# Nanobody against a Bdelloidea amylase/branching-enzyme C-terminal domain: mutation rounds

The target is the alpha-amylase/branching enzyme C-terminal all beta domain-containing protein from Bdelloidea. The binder is a nanobody of 117 residues. Both chains are numbered sequentially as shown here, so binder positions don't follow the usual antibody schemes.

Target sequence: MLDWSKATKYSGILQLYRNLIELRRNKQKNTRGLMGQNIRVFHTNDQTKVIAYHRWMEGGPGDDVIVVANFSTQSFDSYTIGFPNSGTWELRFNSDWKGYCEDFTNKGYSTTAHEGECDGLPCQGNVGLGPYSLIILSQ

Starting design: QVQLQESGGGLVQAGGSLRLSCAASGSISSFNELGWYRQAPGKQRELVAVIMGDLTNYADSVKGRFTISRDNAKNTVYLQMDSLRPEDTAVYYCNADERSPDLKEYWGQGTQVTVSS

Structure prediction before any mutation:
């Protein structure tokens, strides 16, 4: 017998996977790096359980992709990581988005990176992260 | 101090269309998320549509009939409502979350949509 409360939650999760597939295929033409062979894990923090990595094909706007994953029960309103370029980094995906489920914590946001070396990258910026969540940013 | 002002509500016959607008007093490119909610008399407010970047989602009851969009140059978010039904009758509210570690949230005053049979 179907559990209708789980059916509603599965509908949100199905939309989440569809959005990821669209980003992986670069449907919006702003995440080309997700189809690329280059990857660098530039941030690992055992205390916060946060990992961040950079994917790219050729680099530059619409290609460089930053993925940040939080493997903990804690949320972060402002978590600093390195970025390869300054300027606005738009939130392209948030697994914690309230559009998928109203009770998600919805901590992710678009950010502005500015010059200042961090994580071995030339720029830095702040990100929001919900518990057990992942965000994808690009220019 | 961002203010949201809805417009475009009114009376429309079933099957008709309306386009709601929500003008912001500041740049909407600074908002993390923009959305439309509605509240019918005696019911709880419910999500209608939300947009975050290029991602959109809709309440099941409006999928295929309603479209959310935004125009950053005009600092305006829209809700195109087609194939309207009497059950769409409600006050419609614009909502925005500020791009900020504090995630400050703003609501408009609402605009009435009435769909007659």
């Amino acid at each position: 017998m179907l559990d209708w409360s789980k059916a509603t939650k599965y509908s949100g999760i199905l939309q989440l996977y569809r959005n990821l597939i669209e980003l992986r295929r670069n449907k919006q033409k702003n995440t080309r790096g997700l189809m690329g062979q280059n990857i660098r894990v530039f941030h690992t923090n055992d205390q916060t359980k946060v990992i961040a990595y950079h994917r790219w094909m050729e680099g530059g706007p619409g290609d460089d992709v930053i993925v940040v994953a939080n493997f903990s029960t804690q949320s972060f309103d402002s978590y600093t990581i390195g970025f390869p370029n300054s300027g606005t980094w738009e939130l392209r995906f948030n697994s914690d988005w309230k559009g998928y489920c109203e009770d998600f914590t919805n901590k992710g946001y678009s950010t502005t990176a500015h010059e200042g070396e961090c994580d071995g990258l030339p720029c830095q910026g702040n990100v929001g992260l919900g518990p057990y969540s992942l965000i994808i940013l690009s220019q | 101090q961002v203010q949201l002002q809805e417009s475009g509500g009114g009376l429309v016959q079933a099957g008709g269309s309306l386009r709601l607008s929500c003008a912001a007093s500041g740049s909407i490119s600074s908002f993390n998320e923009l959305g439309w909610y509605r509240q019918a008399p005696g019911k709880q407010r419910e999500l209608v549509a939300v947009i975050m970047g290029d991602l959109t989602n809709y309440a099941d009851s409006v999928k295929g009939r309603f479209t959310i969009s935004r125009d950053n140059a005009k600092n305006t978010v829209y809700l195109q409502m087609d194939s309207l039904r009497p059950e769409d009758t409600a006050v419609y509210y614009c909502n925005a979350d500020e791009r900020s570690p504090d995630l400050k949230e703003y609501w408009g005053q609402g605009t009435q949509v009435t769909v007659s049979s």

The starting design sits across a strand and two neighbouring loops of the target. In the middle is target W97, an exposed aromatic met by binder V50, M52, L55 and N57 from CDR2 and by E33 from CDR1. Next to it, target K98 is surrounded by acids: binder E33, D97 and E105 all form salt bridges with it. At one edge, binder R99 in CDR3 pairs with target E90, while N32, P101 and L103 line the target loop that runs from K107 to S110. At the other edge, binder D54 hydrogen-bonds to target N30.

Everything below, structures and binding effects alike, is computed from models, and none of it has been tested at the bench. Each round tries one mutation on the incumbent, the best design up to that point.

Round 1. When you put R99→L into the binder, predicted affinity for the target falls. In the incumbent, R99 forms a salt bridge with target E90 and rests against target S110. The model can't place the leucine variant reliably, so its new contacts can't be read. The likely reason for the drop is charge: leucine is neutral and can't pair with an acid. The incumbent stays.

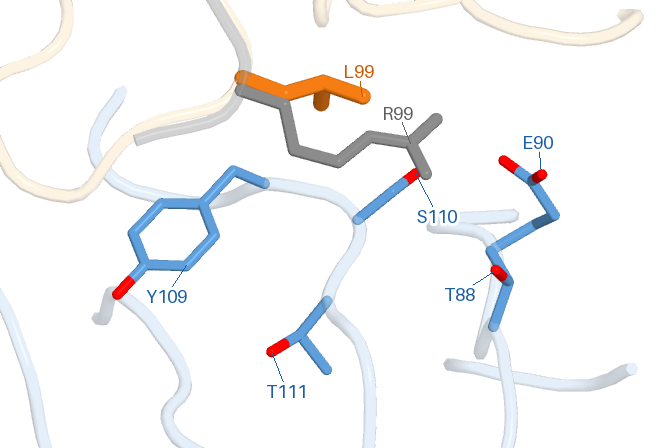
Close-up of R99→L, with the old side chain in gray, the new one in orange and target residues, including E90 and S110, in blue. In every panel, a dashed line is a polar contact in that particular model; some don't hold up in repeat predictions, and the text doesn't count them.

Round 2. Were the binder to take on R99→V, the predicted result would be a loss of binding. The position is the same, and so is the starting point: a salt bridge to target E90 and contact with target S110. Valine is also neutral, and shorter than leucine. Again the modelled placement is too uncertain to say what the new side chain meets, but the lost charge probably matters here too. The incumbent stays.

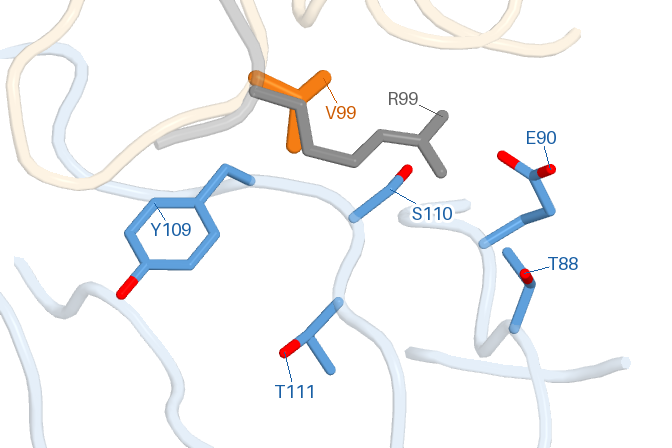
Close-up of R99→V beside target E90, Y109 and S110.

Round 3. Basically, N57→G pushes predicted binding upward, and by a large margin. N57, in CDR2, lies against target Q15, W97 and G99 and hydrogen-bonds to the backbone of G99. Glycine keeps only light contact with those three. Elsewhere, binder Y37 gains a hydrogen bond to target K98, D60 gains one to target T8, and the backbone of T56 gains one to target Q15. Against that, D54 loses its hydrogen bond to target N30, and D97 its salt bridge with target K98. Perhaps the smaller residue relieves crowding beside the bulky W97. This design becomes the incumbent.

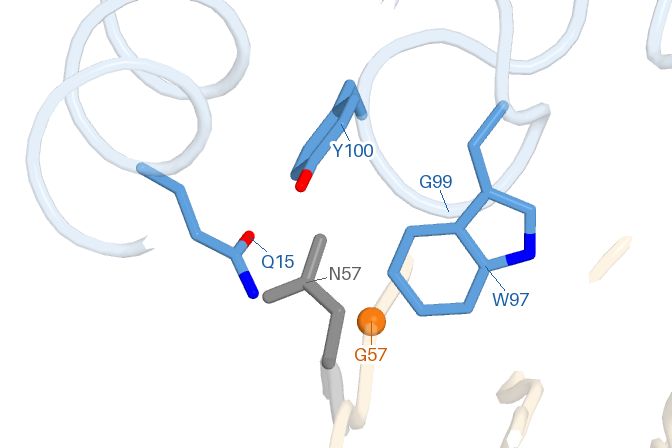
Close-up of N57→G beside target Q15, W97 and G99.

Round 4. When you put L103→W into the binder, predicted affinity for the target holds. L103, in CDR3, leans on target Y109. The tryptophan leaves that residue and only grazes target N106. Binder D60 trades its hydrogen bond to target T8 for one to S11, and the backbone bond from T56 to target Q15 goes. The added aromatic bulk seems to find little to press against. The incumbent stays.

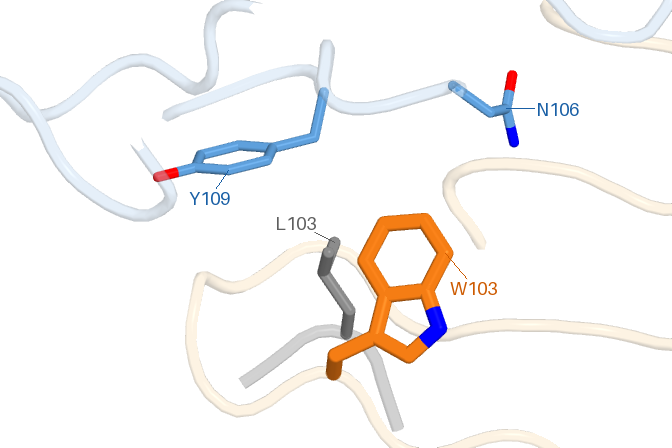
Close-up of L103→W beside target N106 and Y109.

Round 5. Were the binder to take on S100→N, the predicted result would be no change in binding. S100, in CDR3, has only slight contact with target Y109. Asparagine lies against Y109 and hydrogen-bonds to both Y109 and T111 of the target, while binder N32 gains a hydrogen bond to target S110. On paper that is a richer interface, and the contacts don't explain why it brings no predicted gain. The incumbent stays.

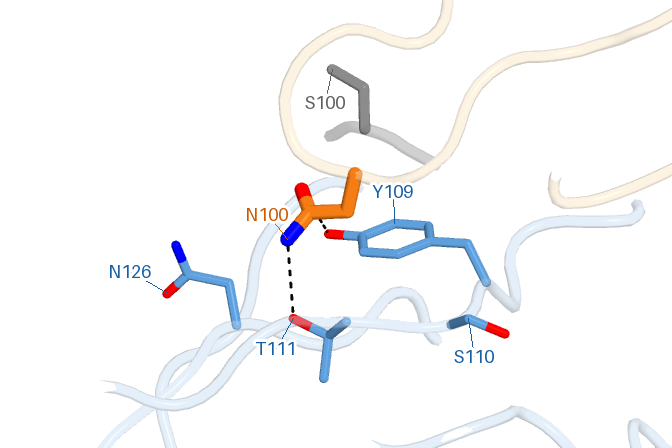
Close-up of S100→N beside target Y109, S110 and T111.

Round 6. Basically, T56→Y pushes predicted binding nowhere. T56, in CDR2, reaches the target through its backbone, which hydrogen-bonds to target Q15. With tyrosine that bond disappears, and the large new side chain does no more than brush target W97. One light aromatic contact may simply offset the lost hydrogen bond. The incumbent stays.

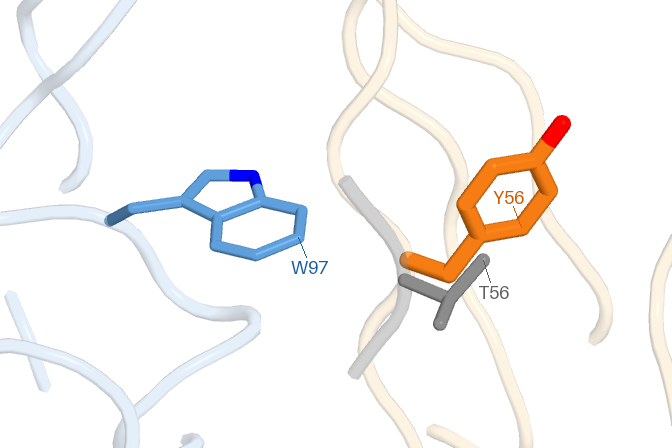
Close-up of T56→Y beside target W97.

Round 7. When you put V50→I into the binder, predicted affinity for the target holds. V50, in CDR2, sits against target W97. Isoleucine keeps that contact and extends to target K98. The two side chains are both greasy and differ little in size, which probably explains why so little changes. The incumbent stays.

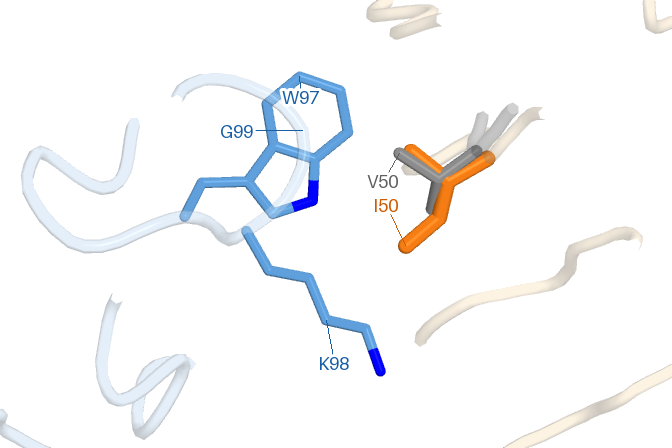
Close-up of V50→I beside target W97, K98 and G99.

Round 8. Were the binder to take on E33→F, the predicted result would be a severe loss of binding. E33, in CDR1, forms a salt bridge with target K98 and a hydrogen bond to target N106. The phenylalanine variant has no reliable modelled placement, so its contacts are unknown. Phenylalanine carries no charge to answer the lysine and can't hydrogen-bond through its side chain, which is the likely cause. The incumbent stays.

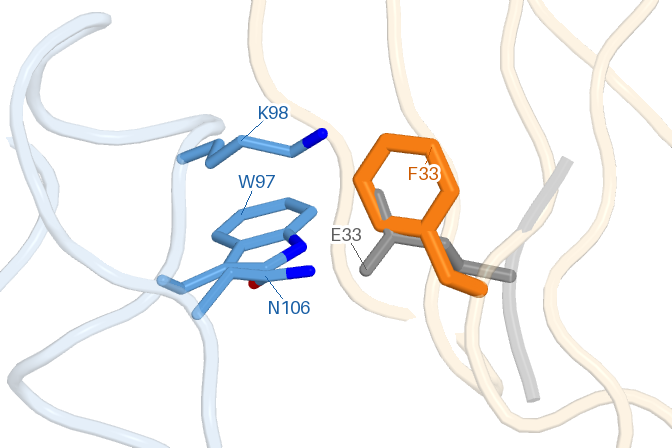
Close-up of E33→F beside target W97, K98 and N106.

Round 9. Basically, E33→D pushes predicted binding upward, again by a large margin. The glutamate has its salt bridge to target K98 and its hydrogen bond to target N106. Aspartate keeps the bond to N106, adds one to target W97, and lies against K98 without a salt bridge of its own. That bridge passes to binder D97, and binder N95 also hydrogen-bonds to K98. The shorter acid may leave room for CDR3 to reach the lysine. This design becomes the incumbent.

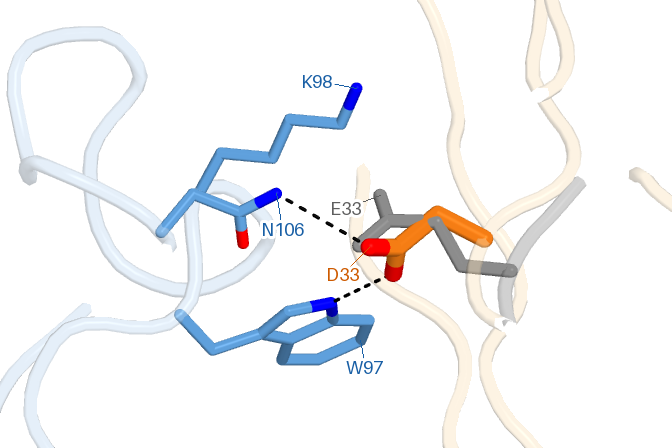
Close-up of E33→D beside target W97, K98 and N106.

Round 10. When you put S100→M into the binder, predicted affinity for the target falls. The serine only skims target Y109, whereas methionine settles against it. More contact goes with weaker predicted binding here, and the contacts don't say why; the longer side chain may be a poor fit in this part of CDR3. The incumbent stays.

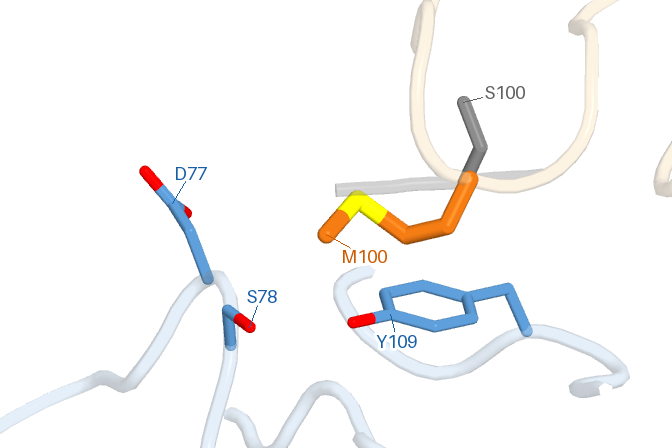
Close-up of S100→M beside target D77, S78 and Y109.

Round 11. Were the binder to take on D33→W, the predicted result would be a severe loss of binding. D33 hydrogen-bonds to target W97 and N106 and rests against target K98. The tryptophan variant can't be placed with any certainty, so no new contacts can be claimed. As with phenylalanine, a large neutral side chain replaces an acid beside a lysine, and that is the probable cause. The incumbent stays.

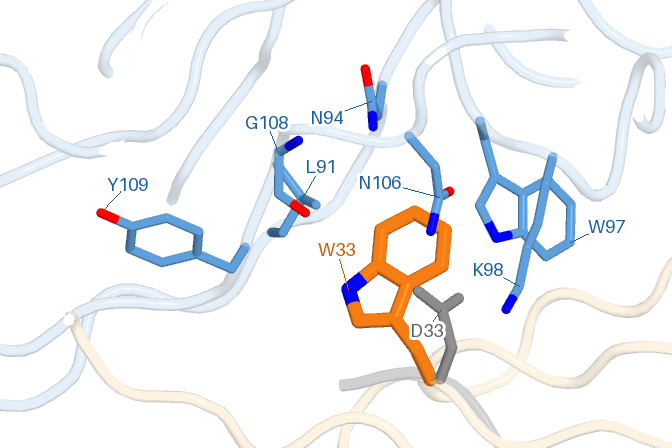
Close-up of D33→W, with the variant laid onto the earlier design's pose, near target W97, K98 and N106.

Round 12. Basically, R99→L pushes predicted binding downward, and far. In this incumbent, R99 is modelled with only light contact to target Y109 and S110, and the salt bridge to target E90 isn't seen. Leucine sits more firmly against S110, while binder L103 loses its contact with Y109. These changes look too small for such a drop. The missing positive charge is a possible reason, since the acidic E90 is close by. The incumbent stays.

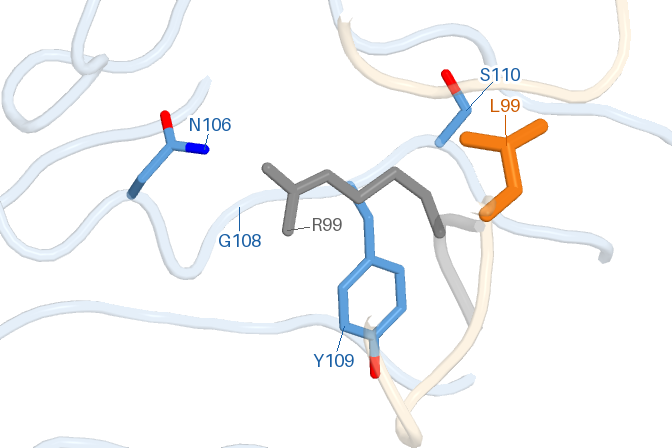
Close-up of R99→L beside target N106, G108, Y109 and S110.

Round 13. When you put S100→G into the binder, predicted affinity for the target rises. Serine and glycine both touch target Y109 only lightly, so little changes at the position itself. The one gain is next door, where binder P101 comes to rest against target D77. Glycine's small size and flexibility may let CDR3 settle better, though the contacts give only thin support for that. This design becomes the incumbent.

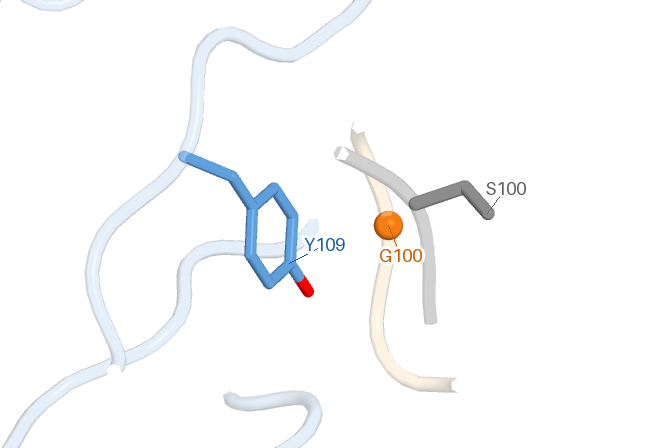
Close-up of S100→G beside target Y109.

Round 14. Were the binder to take on D33→Y, the predicted result would be a loss of binding. The aspartate's hydrogen bonds to target W97 and N106 and its contact with K98 give way to a broad set: tyrosine lies against target L91, W97 and N106 and hydrogen-bonds to N94 and to the backbone of G108. But target K98 loses both its salt bridge with binder D97 and its hydrogen bond from binder Y37. The weakened hold on that lysine is the likely cost. The incumbent stays.

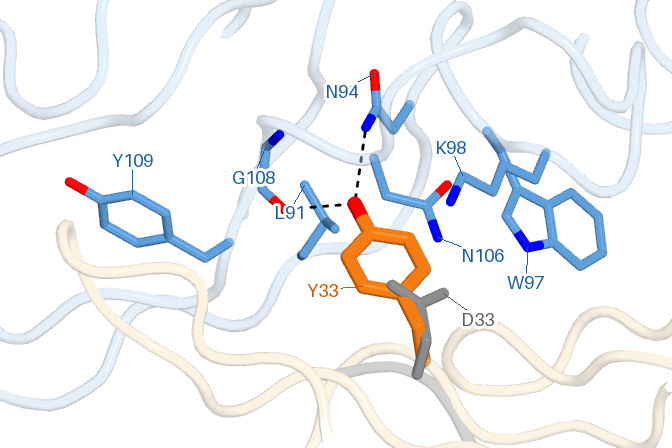
Close-up of D33→Y beside target L91, N94, W97 and K98.

Round 15. Basically, D33→G pushes predicted binding downward. Glycine has no side chain to replace the aspartate's hydrogen bonds to target W97 and N106, and it holds no lasting contact with the target. Binder E105 picks up a salt bridge with target K98, which evidently doesn't make up for the loss in the prediction. The incumbent stays.

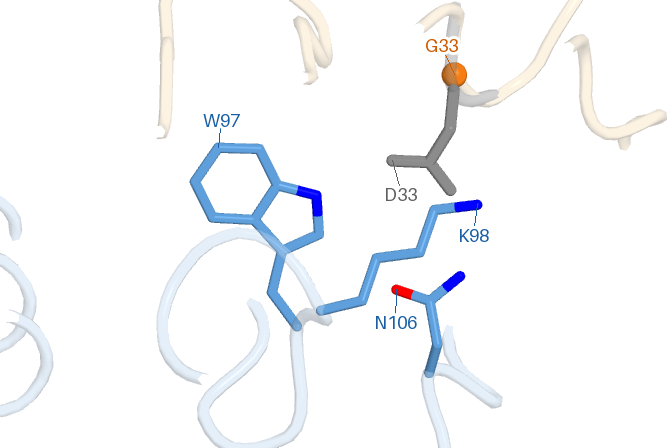
Close-up of D33→G beside target W97, K98 and N106.

Round 16. When you put G57→N into the binder, predicted affinity for the target falls. This reverses round 3 in a changed background. Asparagine regains its contact with target W97 and G99 and its hydrogen bond to the backbone of G99, and binder D54 again bonds to target N30. Meanwhile binder Y37 and L47 both lose their contacts with target K98. The extra bulk beside W97 probably costs more than its own contacts return. The incumbent stays.

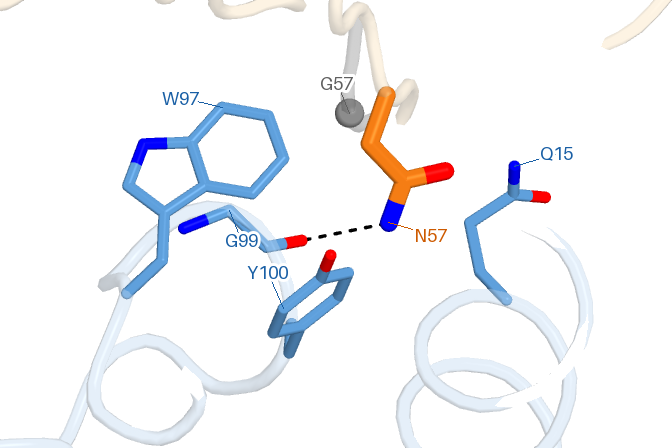
Close-up of G57→N beside target Q15, W97 and G99.

Round 17. Were the binder to take on R99→N, the predicted result would be a loss of binding. In this incumbent, R99 again forms its salt bridge with target E90 and touches S110. Asparagine keeps to S110, with a hydrogen bond to its backbone, but the salt bridge is gone, and binder N32 loses its own bond to the S110 backbone. A polar but neutral side chain seems a poor substitute for a charged one. The incumbent stays.

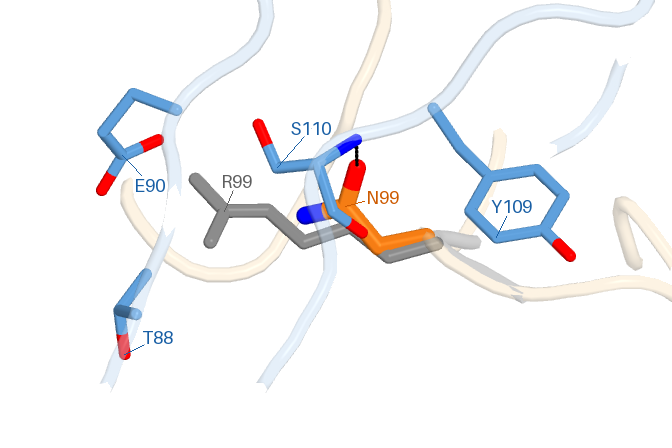
Close-up of R99→N beside target E90, Y109 and S110.

The best design overall is therefore the one from round 13, which carries N57→G, E33→D and S100→G. It is predicted to bind far better than the starting design.

Final design: QVQLQESGGGLVQAGGSLRLSCAASGSISSFNDLGWYRQAPGKQRELVAVIMGDLTGYADSVKGRFTISRDNAKNTVYLQMDSLRPEDTAVYYCNADERGPDLKEYWGQGTQVTVSS

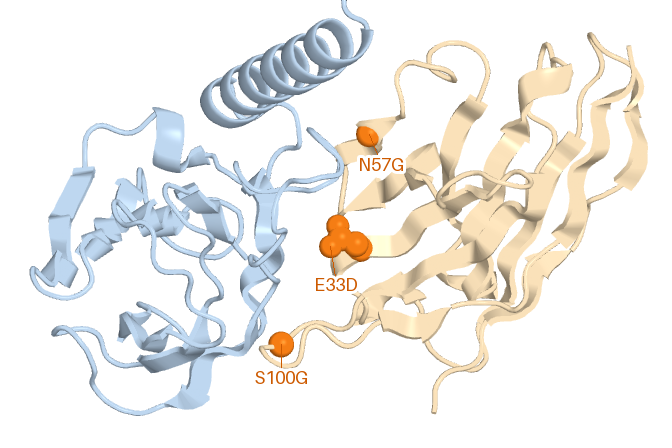
The whole final complex, with the target in pale blue, the binder in pale orange and the side chains that differ from the start as orange spheres.

What this target wants, as far as the predictions go, is a binder that answers its charges and leaves space around W97. Binder position 33, facing target W97, K98 and N106, favors a short acid: aspartate does better than glutamate, while phenylalanine, tryptophan, tyrosine and glycine all lose ground. Binder position 99, near target E90, favors arginine, and leucine, valine and asparagine all fall short, so avoid giving up the positive charge there.

Size matters at two other places. Binder position 57, beside target W97 and G99, favors glycine over asparagine in both backgrounds tried. Position 100, near target Y109, favors glycine over serine; asparagine is neutral and methionine costs, though the contacts explain little of this. Positions 50, 56 and 103 look tolerant, each on the strength of a single swap: valine or isoleucine, threonine or tyrosine, leucine or tryptophan.

In the final model, binder D97 also pairs with target K98, and V50, M52 and L55 cover target W97. D97, M52 and L55 were never varied, so their importance is only inferred. The broader lesson is that more contact isn't always better: several mutations here add contacts and still gain nothing in the predictions.